The target is a toxin protein from Actinomycetota: MGLAIADTALRHGVARADALHAVRNHIRTFDLDEGFMMHIGPSHDGTLLEVGVVTRQGRSIVIHAMPARDKFTERRRP
The starting design is an antibody Fv, with the heavy and light chains each numbered straight through from 1: VH: QVQLKESGPGLVAPSQSLSITCTVSGFSLTYDDVNWVRQPPGKGLEWLGMIFSNGGTAYNSALKSRLSISKDNSKSQVFLKMNSLHTDDTARYYCARDYLSRFQYWGQGTTLTVSS VL: DIQMTQSPASLSASVGETVTITCRASGNIELAVAWYQQKQGKSPQLLVYYGDYLADGVPSRFSGSGSGTQYSLKINSLQPEDFGSYYCQHFYSLGLTFGGGTKLEIK

Backbone model:
């Protein structure tokens, strides 16, 4: 599957292969307005990543990747 | 509510240095990246550089030798420093929040005039 | 850095007309383009990002298109409030450069 990755998505040091692995093996997704989906999934070494993907006209592009922030990995009570 | 506000010296002499502060609220600098953009009077937008949530930076390659961006996460402040000013550096300077590779929130900008 | 060549630099059109503004990137940017509107004396406002996703509150008469190195912003049925300056920007690689701008004037 041809999932493109913008170079700016890797600005926080996540390798391309790890971003793809996290998307393919995500454990959670969050719908972020207007076709953006945050995927929470492991890198190859098991580190949880947040990987943002935008999909348009059948084409998906990774636009964001970094170690998952607490707001995506912690349970919170109102 | 996300807000950004720039503050700077207004007027600076040539060859001196600029320091502008962007104070943010409504988001954490540990979560989101901040960009600097300038606009000379009557001209277009020029991206200057950015600081990432993790403290890394990137700069416009034409200006890199004169620019430095830093931040203080606990004070919610981002700092732009530019050395060796010339009159061409006269512009309105903006900071903007980078969220998922788009600049939805901008400060109002602060004007710098470089003049003798 | 990838350079964005924006055209035209200025444009005059009547209310109700359709106009198109174009940006050409010096390298493939894979739809990683945003478009901004700037009214005189104001900060830029995001209109369109990643092809043709509209920012909140942007009318559907605005649309983006393109692929690879060629991208366009189209404004259908131009309204009086649409005059101002327009800029493209890429987000594909570091060096998040803007196009040179297009000043849209209403006849």
């Amino acid at each position: 599957m041809g999932l493109a990755i913008a170079d700016t998505a890797l600005r926080h040091g996540v390798a391309r292969a790890d971003a793809l692995h996290a998307v393919r093996n995500h454990i959670r997704t969050f719908d972020l307005d207007e076709g953006f989906m945050m995927h929470i999934g492991p890198s190859h070494d098991g580190t949880l990543l947040e990987v943002g993907v935008v999909t348009r006209q059948g084409r998906s592009i990774v636009i964001h990747a970094m170690p998952a922030r607490d707001k995506f990995t912690e349970r919170r009570r109102p | 509510q996300v807000q950004l506000k720039e503050s700077g010296p207004g007027l600076v002499a040539p060859s001196q240095s600029l320091s502008i502060t962007c104070t943010v609220s409504g988001f954490s600098l540990t979560y989101d990246d901040v960009n600097w953009v300038r606009q000379p009077p009557g001209k277009g937008l020029e991206w200057l550089g950015m600081i990432f949530s993790n403290g890394g930076t990137a700069y416009n390659s034409a200006l890199k030798s004169r620019l430095s961006i830093s931040k203080d996460n606990s004070k919610s402040q981002v700092f732009l420093k530019m050395n060796s000013l010339h009159t061409d550096d006269t512009a309105r300077y903006y900071c903007a929040r980078d969220y998922l590779s788009r600049f939805q929130y901008w400060g109002q900008g602060t004007t710098l005039t470089v003049s003798s | 850095d990838i350079q964005m060549t924006q055209s035209p630099a200025s444009l005059s059109a009547s209310v109700g007309e359709t106009v198109t503004i174009t940006c050409r990137a010096s390298g493939n940017i894979e739809l990683a383009v945003a478009w901004y509107q700037q009214k005189q004396g104001k900060s830029p406002q995001l209109l369109v990002y990643y092809g043709d996703y509209l920012a909140d509150g942007v009318p559907s008469r605005f649309s983006g298109s393109g692929s690879g190195t060629q991208y366009s912003l189209k404004i259908n049925s131009l309204q009086p409030e649409d005059f101002g300056s327009y800029y493209c920007q890429h987000f594909y690689s570091l060096g998040l450069t803007f196009g040179g701008g297009t000043k849209l004037e209403i006849k």
Every structure and every binding outcome described here comes from a structure prediction model; none was measured in a laboratory.

If light Y50G/G51P were the only difference from the parent sequence, which here is the starting design, would predicted binding remain the same? Both edits sit in CDR-L2. In the parent, light Tyr50 lies against the target's Phe36, Val54 and Ile63, while light Gly51 makes no steady contact with the target.

Result: No, it is predicted to decrease. The parent sequence stays as it was. The model gives no reliable placement for Gly50 or Pro51, so the new contacts cannot be read. A likely reason is that glycine has no side chain to replace the broad aromatic surface of tyrosine against these nonpolar target residues, though the proline edit came along with it.

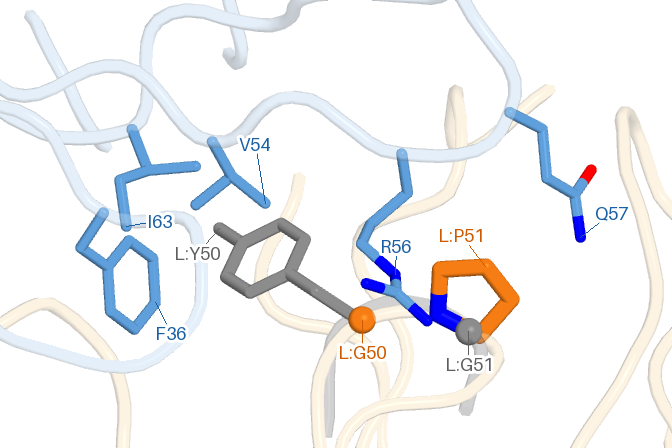
Light Y50G/G51P in close-up, with the old side chains gray, the new ones orange and the target's residues, including Phe36, Val54 and Ile63, blue. Throughout, dashed lines are the polar contacts of just the one model drawn; the text counts only contacts that most of the models share.

Choose one label for heavy L100H/light L94H: beneficial, detrimental or neutral. Heavy Leu100, in CDR-H3, packs against the target's Phe36 and His64. Light Leu94, in CDR-L3, packs against the target's Thr8.

Result: Detrimental, by prediction. The parent sequence is unchanged. Neither new histidine is placed with any confidence. Histidine is more polar than leucine, which may suit these packing positions less well, but the candidate cannot say which of the two edits matters more.

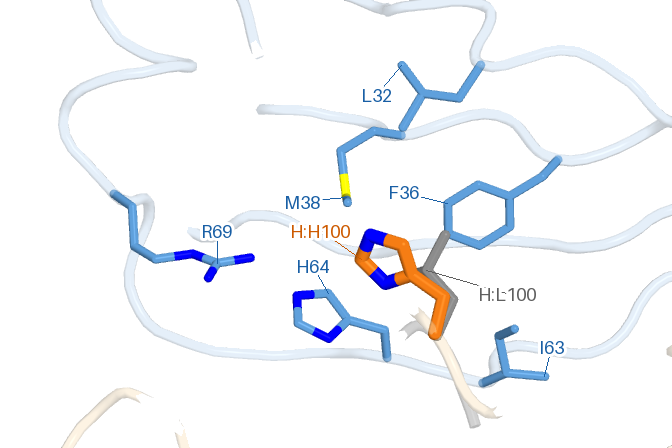
Heavy L100H beside the target's Phe36, Ile63 and His64.

Describe the predicted binding consequence of heavy Y31R/R102E. Heavy Tyr31, in CDR-H1, packs on the target's Arg69. Heavy Arg102, in CDR-H3, has no lasting contact with the target.

Result: Decline, as modelled. Neither edit is kept. The predicted position of both new side chains is too uncertain to interpret. One plausible contributor is charge: Arg31 would bring a positive side chain towards the target's own positive Arg69, where tyrosine was neutral.

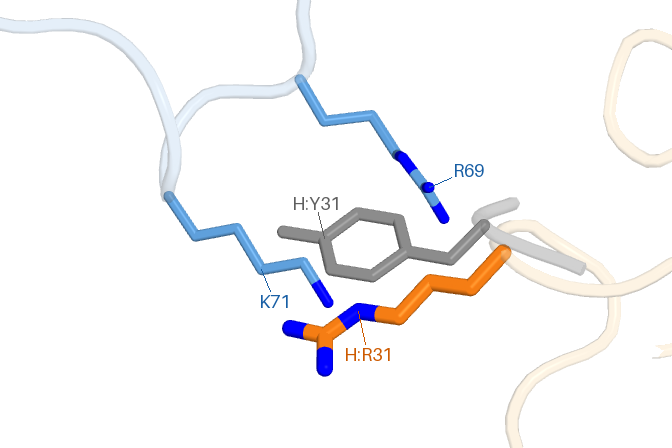
Heavy Y31R near the target's Arg69 and Lys71.

Would light L31Y/Y92F make the binder better? Light Leu31, in CDR-L1, packs on the target's Ile61. Light Tyr92, in CDR-L3, packs on the target's Ala6, and its backbone hydrogen-bonds to the backbone of the target's Asp7 and Thr8.

Result: Probably not; predicted binding looks unchanged. The parent sequence carries on without these edits. Light Tyr31 leaves Ile61, packs on Arg56 and hydrogen-bonds to Gln57. Light Phe92 keeps all of its predecessor's contacts and adds Ile61. Elsewhere, heavy Met50 loses its packing on the target's Arg11. Gains and losses may roughly cancel.

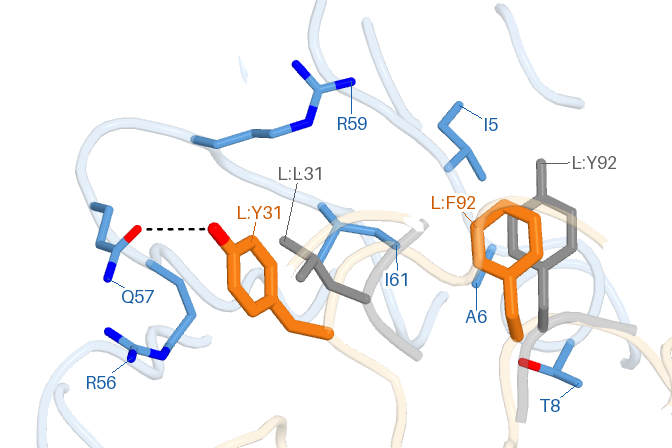
Light L31Y/Y92F, with the target's Ala6, Arg56, Gln57 and Ile61 among the residues drawn.

Can you tell me, please, whether predicted binding to the target gets worse or better with light E30G/F91W? Light Glu30, in CDR-L1, forms a salt bridge with the target's Arg59. Light Phe91, in CDR-L3, uses its backbone to hydrogen-bond to the target's Thr8.

Result: Most likely neither, according to the model. The parent sequence is kept. Light Gly30 has only a marginal contact with Arg59, so the salt bridge is gone. Light Trp91 keeps the backbone hydrogen bond to Thr8 and also packs on the target's Ile63. Heavy Asp33 loses a hydrogen bond to His12, and light Tyr50 loses its packing on Phe36. The larger aromatic surface of tryptophan may offset some of these losses.

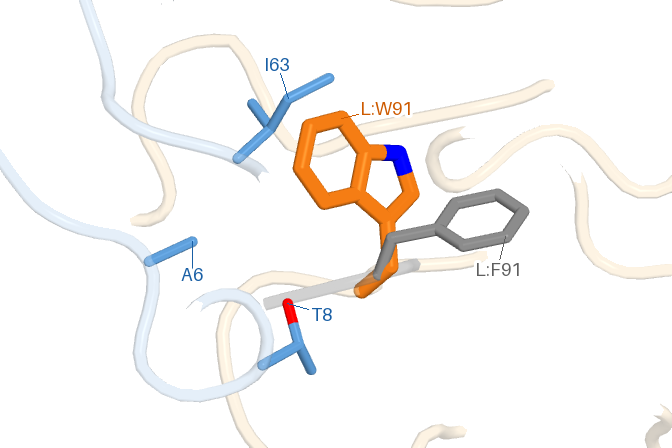
Light F91W beside the target's Ala6, Thr8 and Ile63.

If heavy F52R/light Y92R were the only difference from the parent sequence, would predicted binding remain the same? Heavy Phe52, in CDR-H2, packs on the target's Arg11. Light Tyr92 packs on Ala6 and shares backbone hydrogen bonds with Asp7 and Thr8.

Result: No, it is predicted to decrease. Both edits are dropped. No dependable contacts can be read for either arginine. At heavy 52, a positive side chain would face the target's positive Arg11, so repulsion is a reasonable suspicion, but the light chain edit may share the blame.

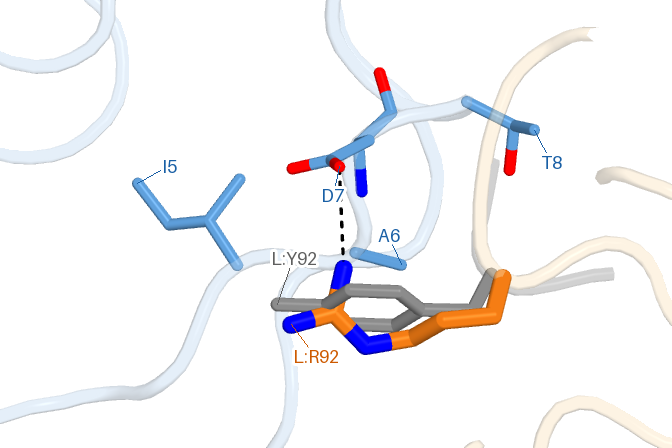
Light Y92R, with the target's Ile5, Ala6, Asp7 and Thr8.

Choose one label for heavy Y99R/light S93Q: beneficial, detrimental or neutral. Heavy Tyr99, in CDR-H3, has no steady contact with the target in this parent. Light Ser93, in CDR-L3, packs on the target's Asp7.

Result: Detrimental, by prediction. The parent sequence stays in place. The model does not settle where either new side chain goes, so the contacts leave this outcome unexplained.

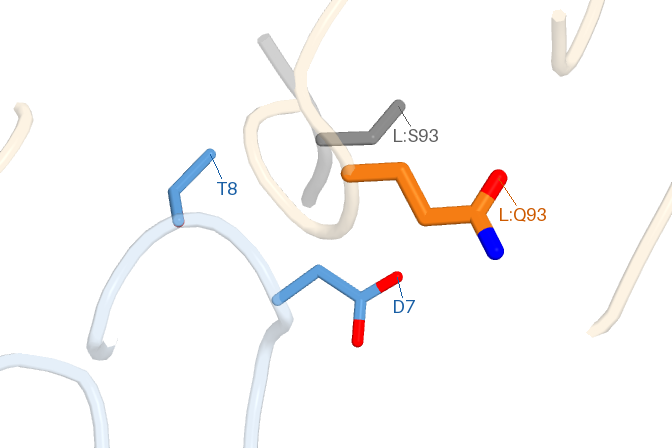
Light S93Q beside the target's Asp7 and Thr8.

Describe the predicted binding consequence of heavy S53T/light G51A. Heavy Ser53, in CDR-H2, hydrogen-bonds to the target's His12. Light Gly51 has no steady contact.

Result: None, as far as the model can tell. The parent sequence does not change. Heavy Thr53 keeps the hydrogen bond to His12, and light Ala51 still has no steady contact. Nearby, light Asp52 gains a hydrogen bond to the target's Gln57 and light Tyr53 loses its packing on Gly35. Both edits are small, and threonine retains serine's hydroxyl group, which fits a flat outcome.

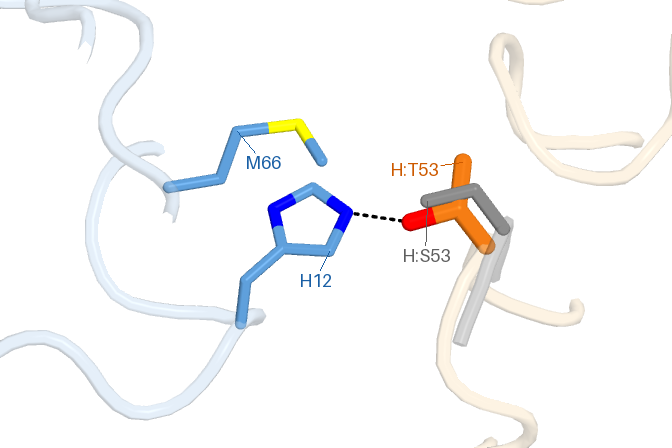
Heavy S53T near the target's His12 and Met66.

Would heavy S101N/light Y53R make the binder better? Heavy Ser101, in CDR-H3, hydrogen-bonds to the target's Arg11 and to the backbone of Ile63. Light Tyr53, in CDR-L2, packs on the target's Glu34, Gly35 and Arg56.

Result: Probably, yes, on the model's prediction. Both edits are carried forward into a new parent sequence. Heavy Asn101 now packs on Ile63, without the earlier hydrogen bonds. Light Arg53 packs on Glu34 and Arg56. Its positive charge probably suits negative Glu34, although it also sits close to the like-charged Arg56. The two edits are not tested apart.

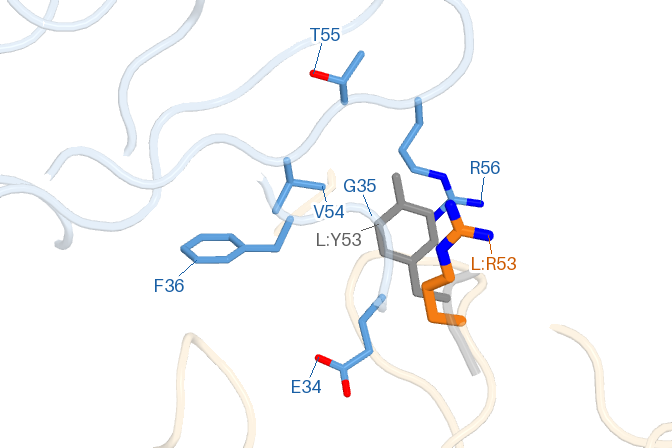
Light Y53R, with the target's Glu34, Gly35 and Arg56 among the residues drawn.

Can you tell me, please, whether predicted binding to the target gets worse or better with heavy L100A/light L94F? Heavy Leu100 packs on the target's Phe36 and His64, and light Leu94 packs on Thr8.

Result: Better, most likely, in the model's view. Both edits join the parent sequence. Heavy Ala100 keeps only a glancing contact with Phe36, while light Phe94 packs on both Thr8 and Arg11. Heavy Asp33 now also packs on Arg11, and light Tyr50 and Arg53 both pack on Gly35. In exchange, heavy Tyr31 loses Arg69, light Tyr50 loses Ile63, and light Arg53 is no longer so close to Arg56. The wider aromatic surface of Phe94 may help, but the shared trial does not prove it.

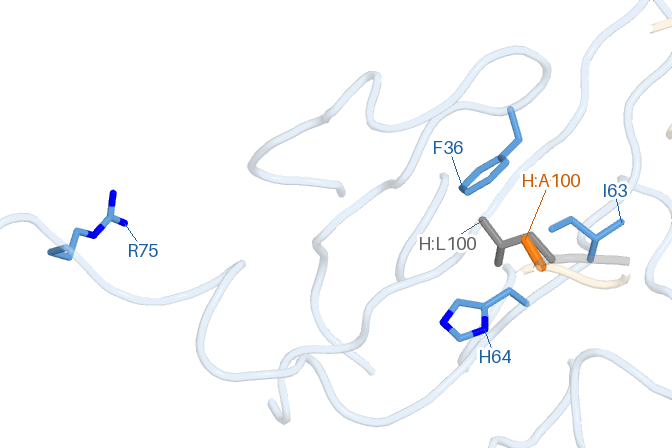
Heavy L100A beside the target's Phe36, Ile63 and His64.

If heavy D98E/N101M were the only difference from the parent sequence, would predicted binding remain the same? Both edits lie in CDR-H3. Heavy Asp98 forms a salt bridge with the target's Arg11. Heavy Asn101, in the current parent model, hydrogen-bonds to Arg11 and to the backbone of Ile63.

Result: No, it is predicted to increase. Both edits are carried forward. Heavy Glu98 keeps the salt bridge with Arg11, and heavy Met101 packs on Ile63 in place of the hydrogen bonds. Light Arg53 again comes near Arg56, heavy Asp33 loses its packing on Arg11, and light Phe91 loses its packing on Ile63. A fair inference is that glutamate preserves the useful negative charge while nonpolar methionine suits nonpolar Ile63.

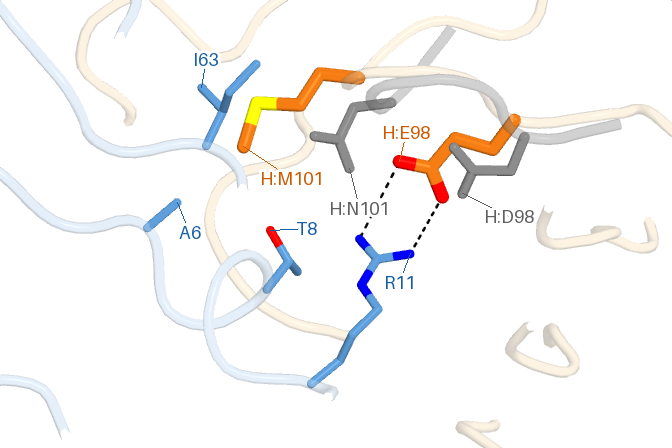
Heavy D98E/N101M, with the target's Arg11 and Ile63 among the residues drawn.

Choose one label for heavy F52Y/light D52S: beneficial, detrimental or neutral. Heavy Phe52 packs on the target's Arg11. Light Asp52, in CDR-L2, forms a salt bridge with the target's Arg56.

Result: Detrimental, by prediction. The parent sequence stands. Heavy Tyr52 still packs on Arg11 and adds His12, while light Ser52 has a hydrogen bond to Arg56 instead of the salt bridge. Losing the negative charge opposite Arg56 may be part of the cost, but the heavy chain edit cannot be cleared.

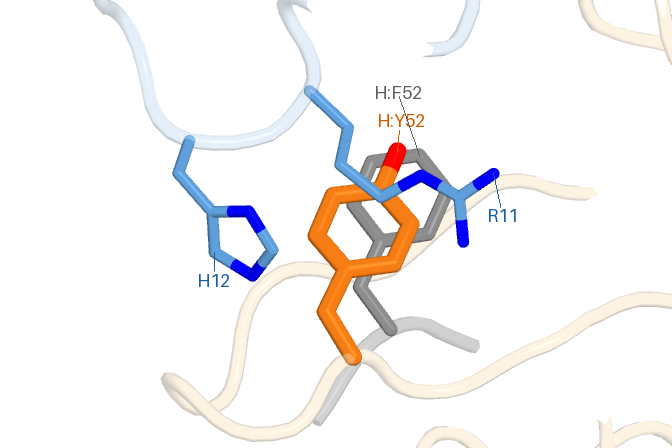
Heavy F52Y beside the target's Arg11 and His12.

Describe the predicted binding consequence of heavy Y99D/light D52S. Heavy Tyr99, which has a contact in this parent, packs on the target's Glu34. Light Asp52 holds its salt bridge with Arg56.

Result: Decline, as modelled. Neither edit is kept. Heavy Asp99 has no steady contact, and light Ser52 again offers Arg56 only a hydrogen bond. The loss of tyrosine's packing and the loss of the charge pair could each contribute; this candidate cannot divide the cost between them.

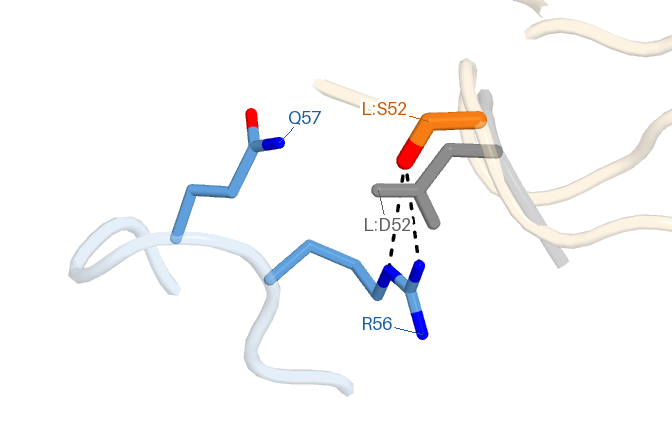
Light D52S near the target's Arg56 and Gln57.

Would heavy F52Y/light L31I make the binder better? Heavy Phe52 packs on Arg11. Light Leu31 now packs on the target's Arg56, Arg59 and Ile61.

Result: Probably not; predicted binding looks worse. The parent sequence is retained. Heavy Tyr52 still packs on Arg11, and light Ile31 keeps Arg56 and Ile61 but loses Arg59. That single lost contact is a possible factor, yet the contacts do not settle the matter.

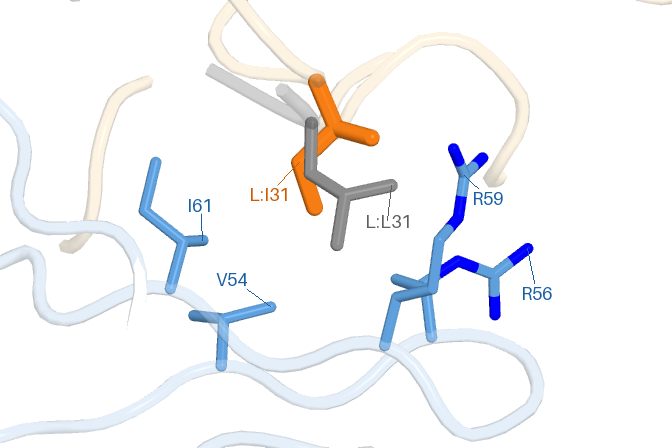
Light L31I, with the target's Val54, Arg56, Arg59 and Ile61.

Can you tell me, please, whether predicted binding to the target gets worse or better with heavy M50D/M101Y? Heavy Met50, in CDR-H2, has only a slight contact with the target's Arg11. Heavy Met101 packs on Ile63.

Result: Worse, most likely, and by a large margin in the model. Both edits are rejected. Yet heavy Asp50 forms a salt bridge with Arg11, and heavy Tyr101 still packs on Ile63. These contacts do not explain the drop, a reminder that an added salt bridge does not guarantee a better prediction.

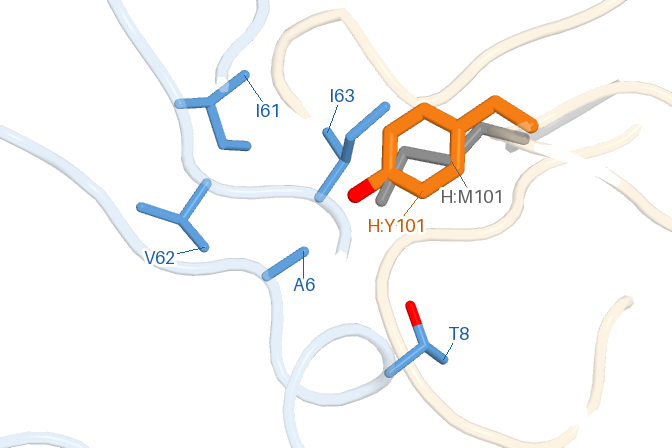
Heavy M101Y, with the target's Ile61 and Ile63 among the residues drawn.

If light E30V/F94S were the only difference from the parent sequence, would predicted binding remain the same? Light Glu30 forms a salt bridge with the target's Arg59, and light Phe94 packs on Thr8 and Arg11.

Result: No, it is predicted to decrease, and by a lot. The parent sequence remains unchanged. Neither new side chain has a trustworthy position. Serine is small and polar, so it cannot replace phenylalanine's aromatic surface. That may matter here, but the loss of Glu30 came with it.

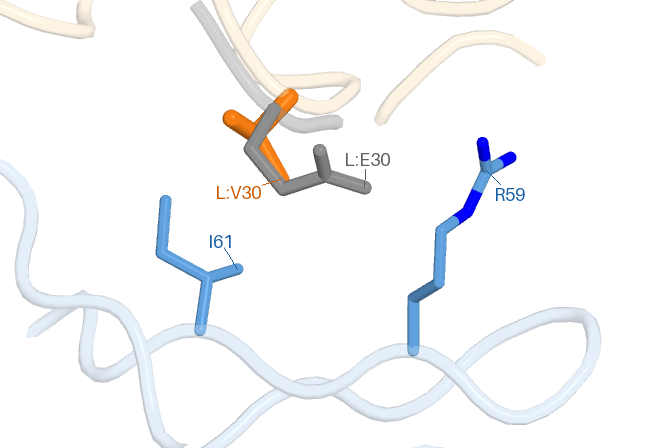
Light E30V beside the target's Arg59 and Ile61.

The best design overall is the parent sequence that includes heavy D98E, L100A and S101M (reached by way of asparagine) and light Y53R and L94F. It is predicted to bind far better than the starting design: VH: QVQLKESGPGLVAPSQSLSITCTVSGFSLTYDDVNWVRQPPGKGLEWLGMIFSNGGTAYNSALKSRLSISKDNSKSQVFLKMNSLHTDDTARYYCAREYAMRFQYWGQGTTLTVSS VL: DIQMTQSPASLSASVGETVTITCRASGNIELAVAWYQQKQGKSPQLLVYYGDRLADGVPSRFSGSGSGTQYSLKINSLQPEDFGSYYCQHFYSFGLTFGGGTKLEIK

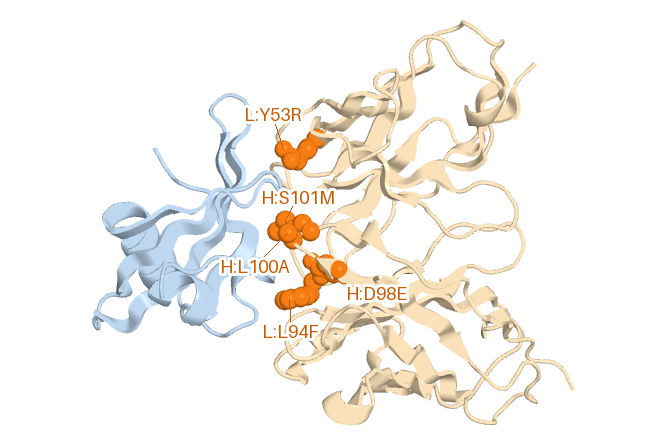
The whole modelled complex, target pale blue and binder pale orange, with the side chains that differ from the start as orange spheres.

What does this target seem to want from a binder? First, the predictions favor negative side chains facing its arginines. In the final model, heavy Asp33 and Glu98 pair with Arg11, light Asp52 with Arg56, and light Glu30 with Arg59. Light D52S appears in two declining candidates, each with another edit. Glu30 is less clear: its change to glycine accompanies a flat outcome, its change to valine a large decline.

Second, they favor positive side chains near the target's Asp33 and Glu34. Light Arg53 pairs with Asp33 and packs on Glu34, and heavy Arg102 pairs with Glu34.

Third, they favor nonpolar or aromatic surface at the packing positions: light Tyr50 against Val54 and Ile63, light Phe94 against Thr8 and Arg11, heavy Met101 against Ile63, and heavy Phe52 against Arg11. At light 94, phenylalanine is in an improved candidate, while histidine and serine are in declining ones. At heavy 100, small alanine fares well in company, and histidine does not. Light 92 appears to tolerate phenylalanine in place of tyrosine, but arginine there accompanies a decline.

What to avoid, on these predictions, is arginine at heavy 31 or 52, facing the target's own arginines, and replacement of heavy Phe52, since both arginine and tyrosine there appear only in declining candidates. Heavy Tyr99 is also best left alone. Because every candidate carried two edits, these lessons are leads to test one edit at a time.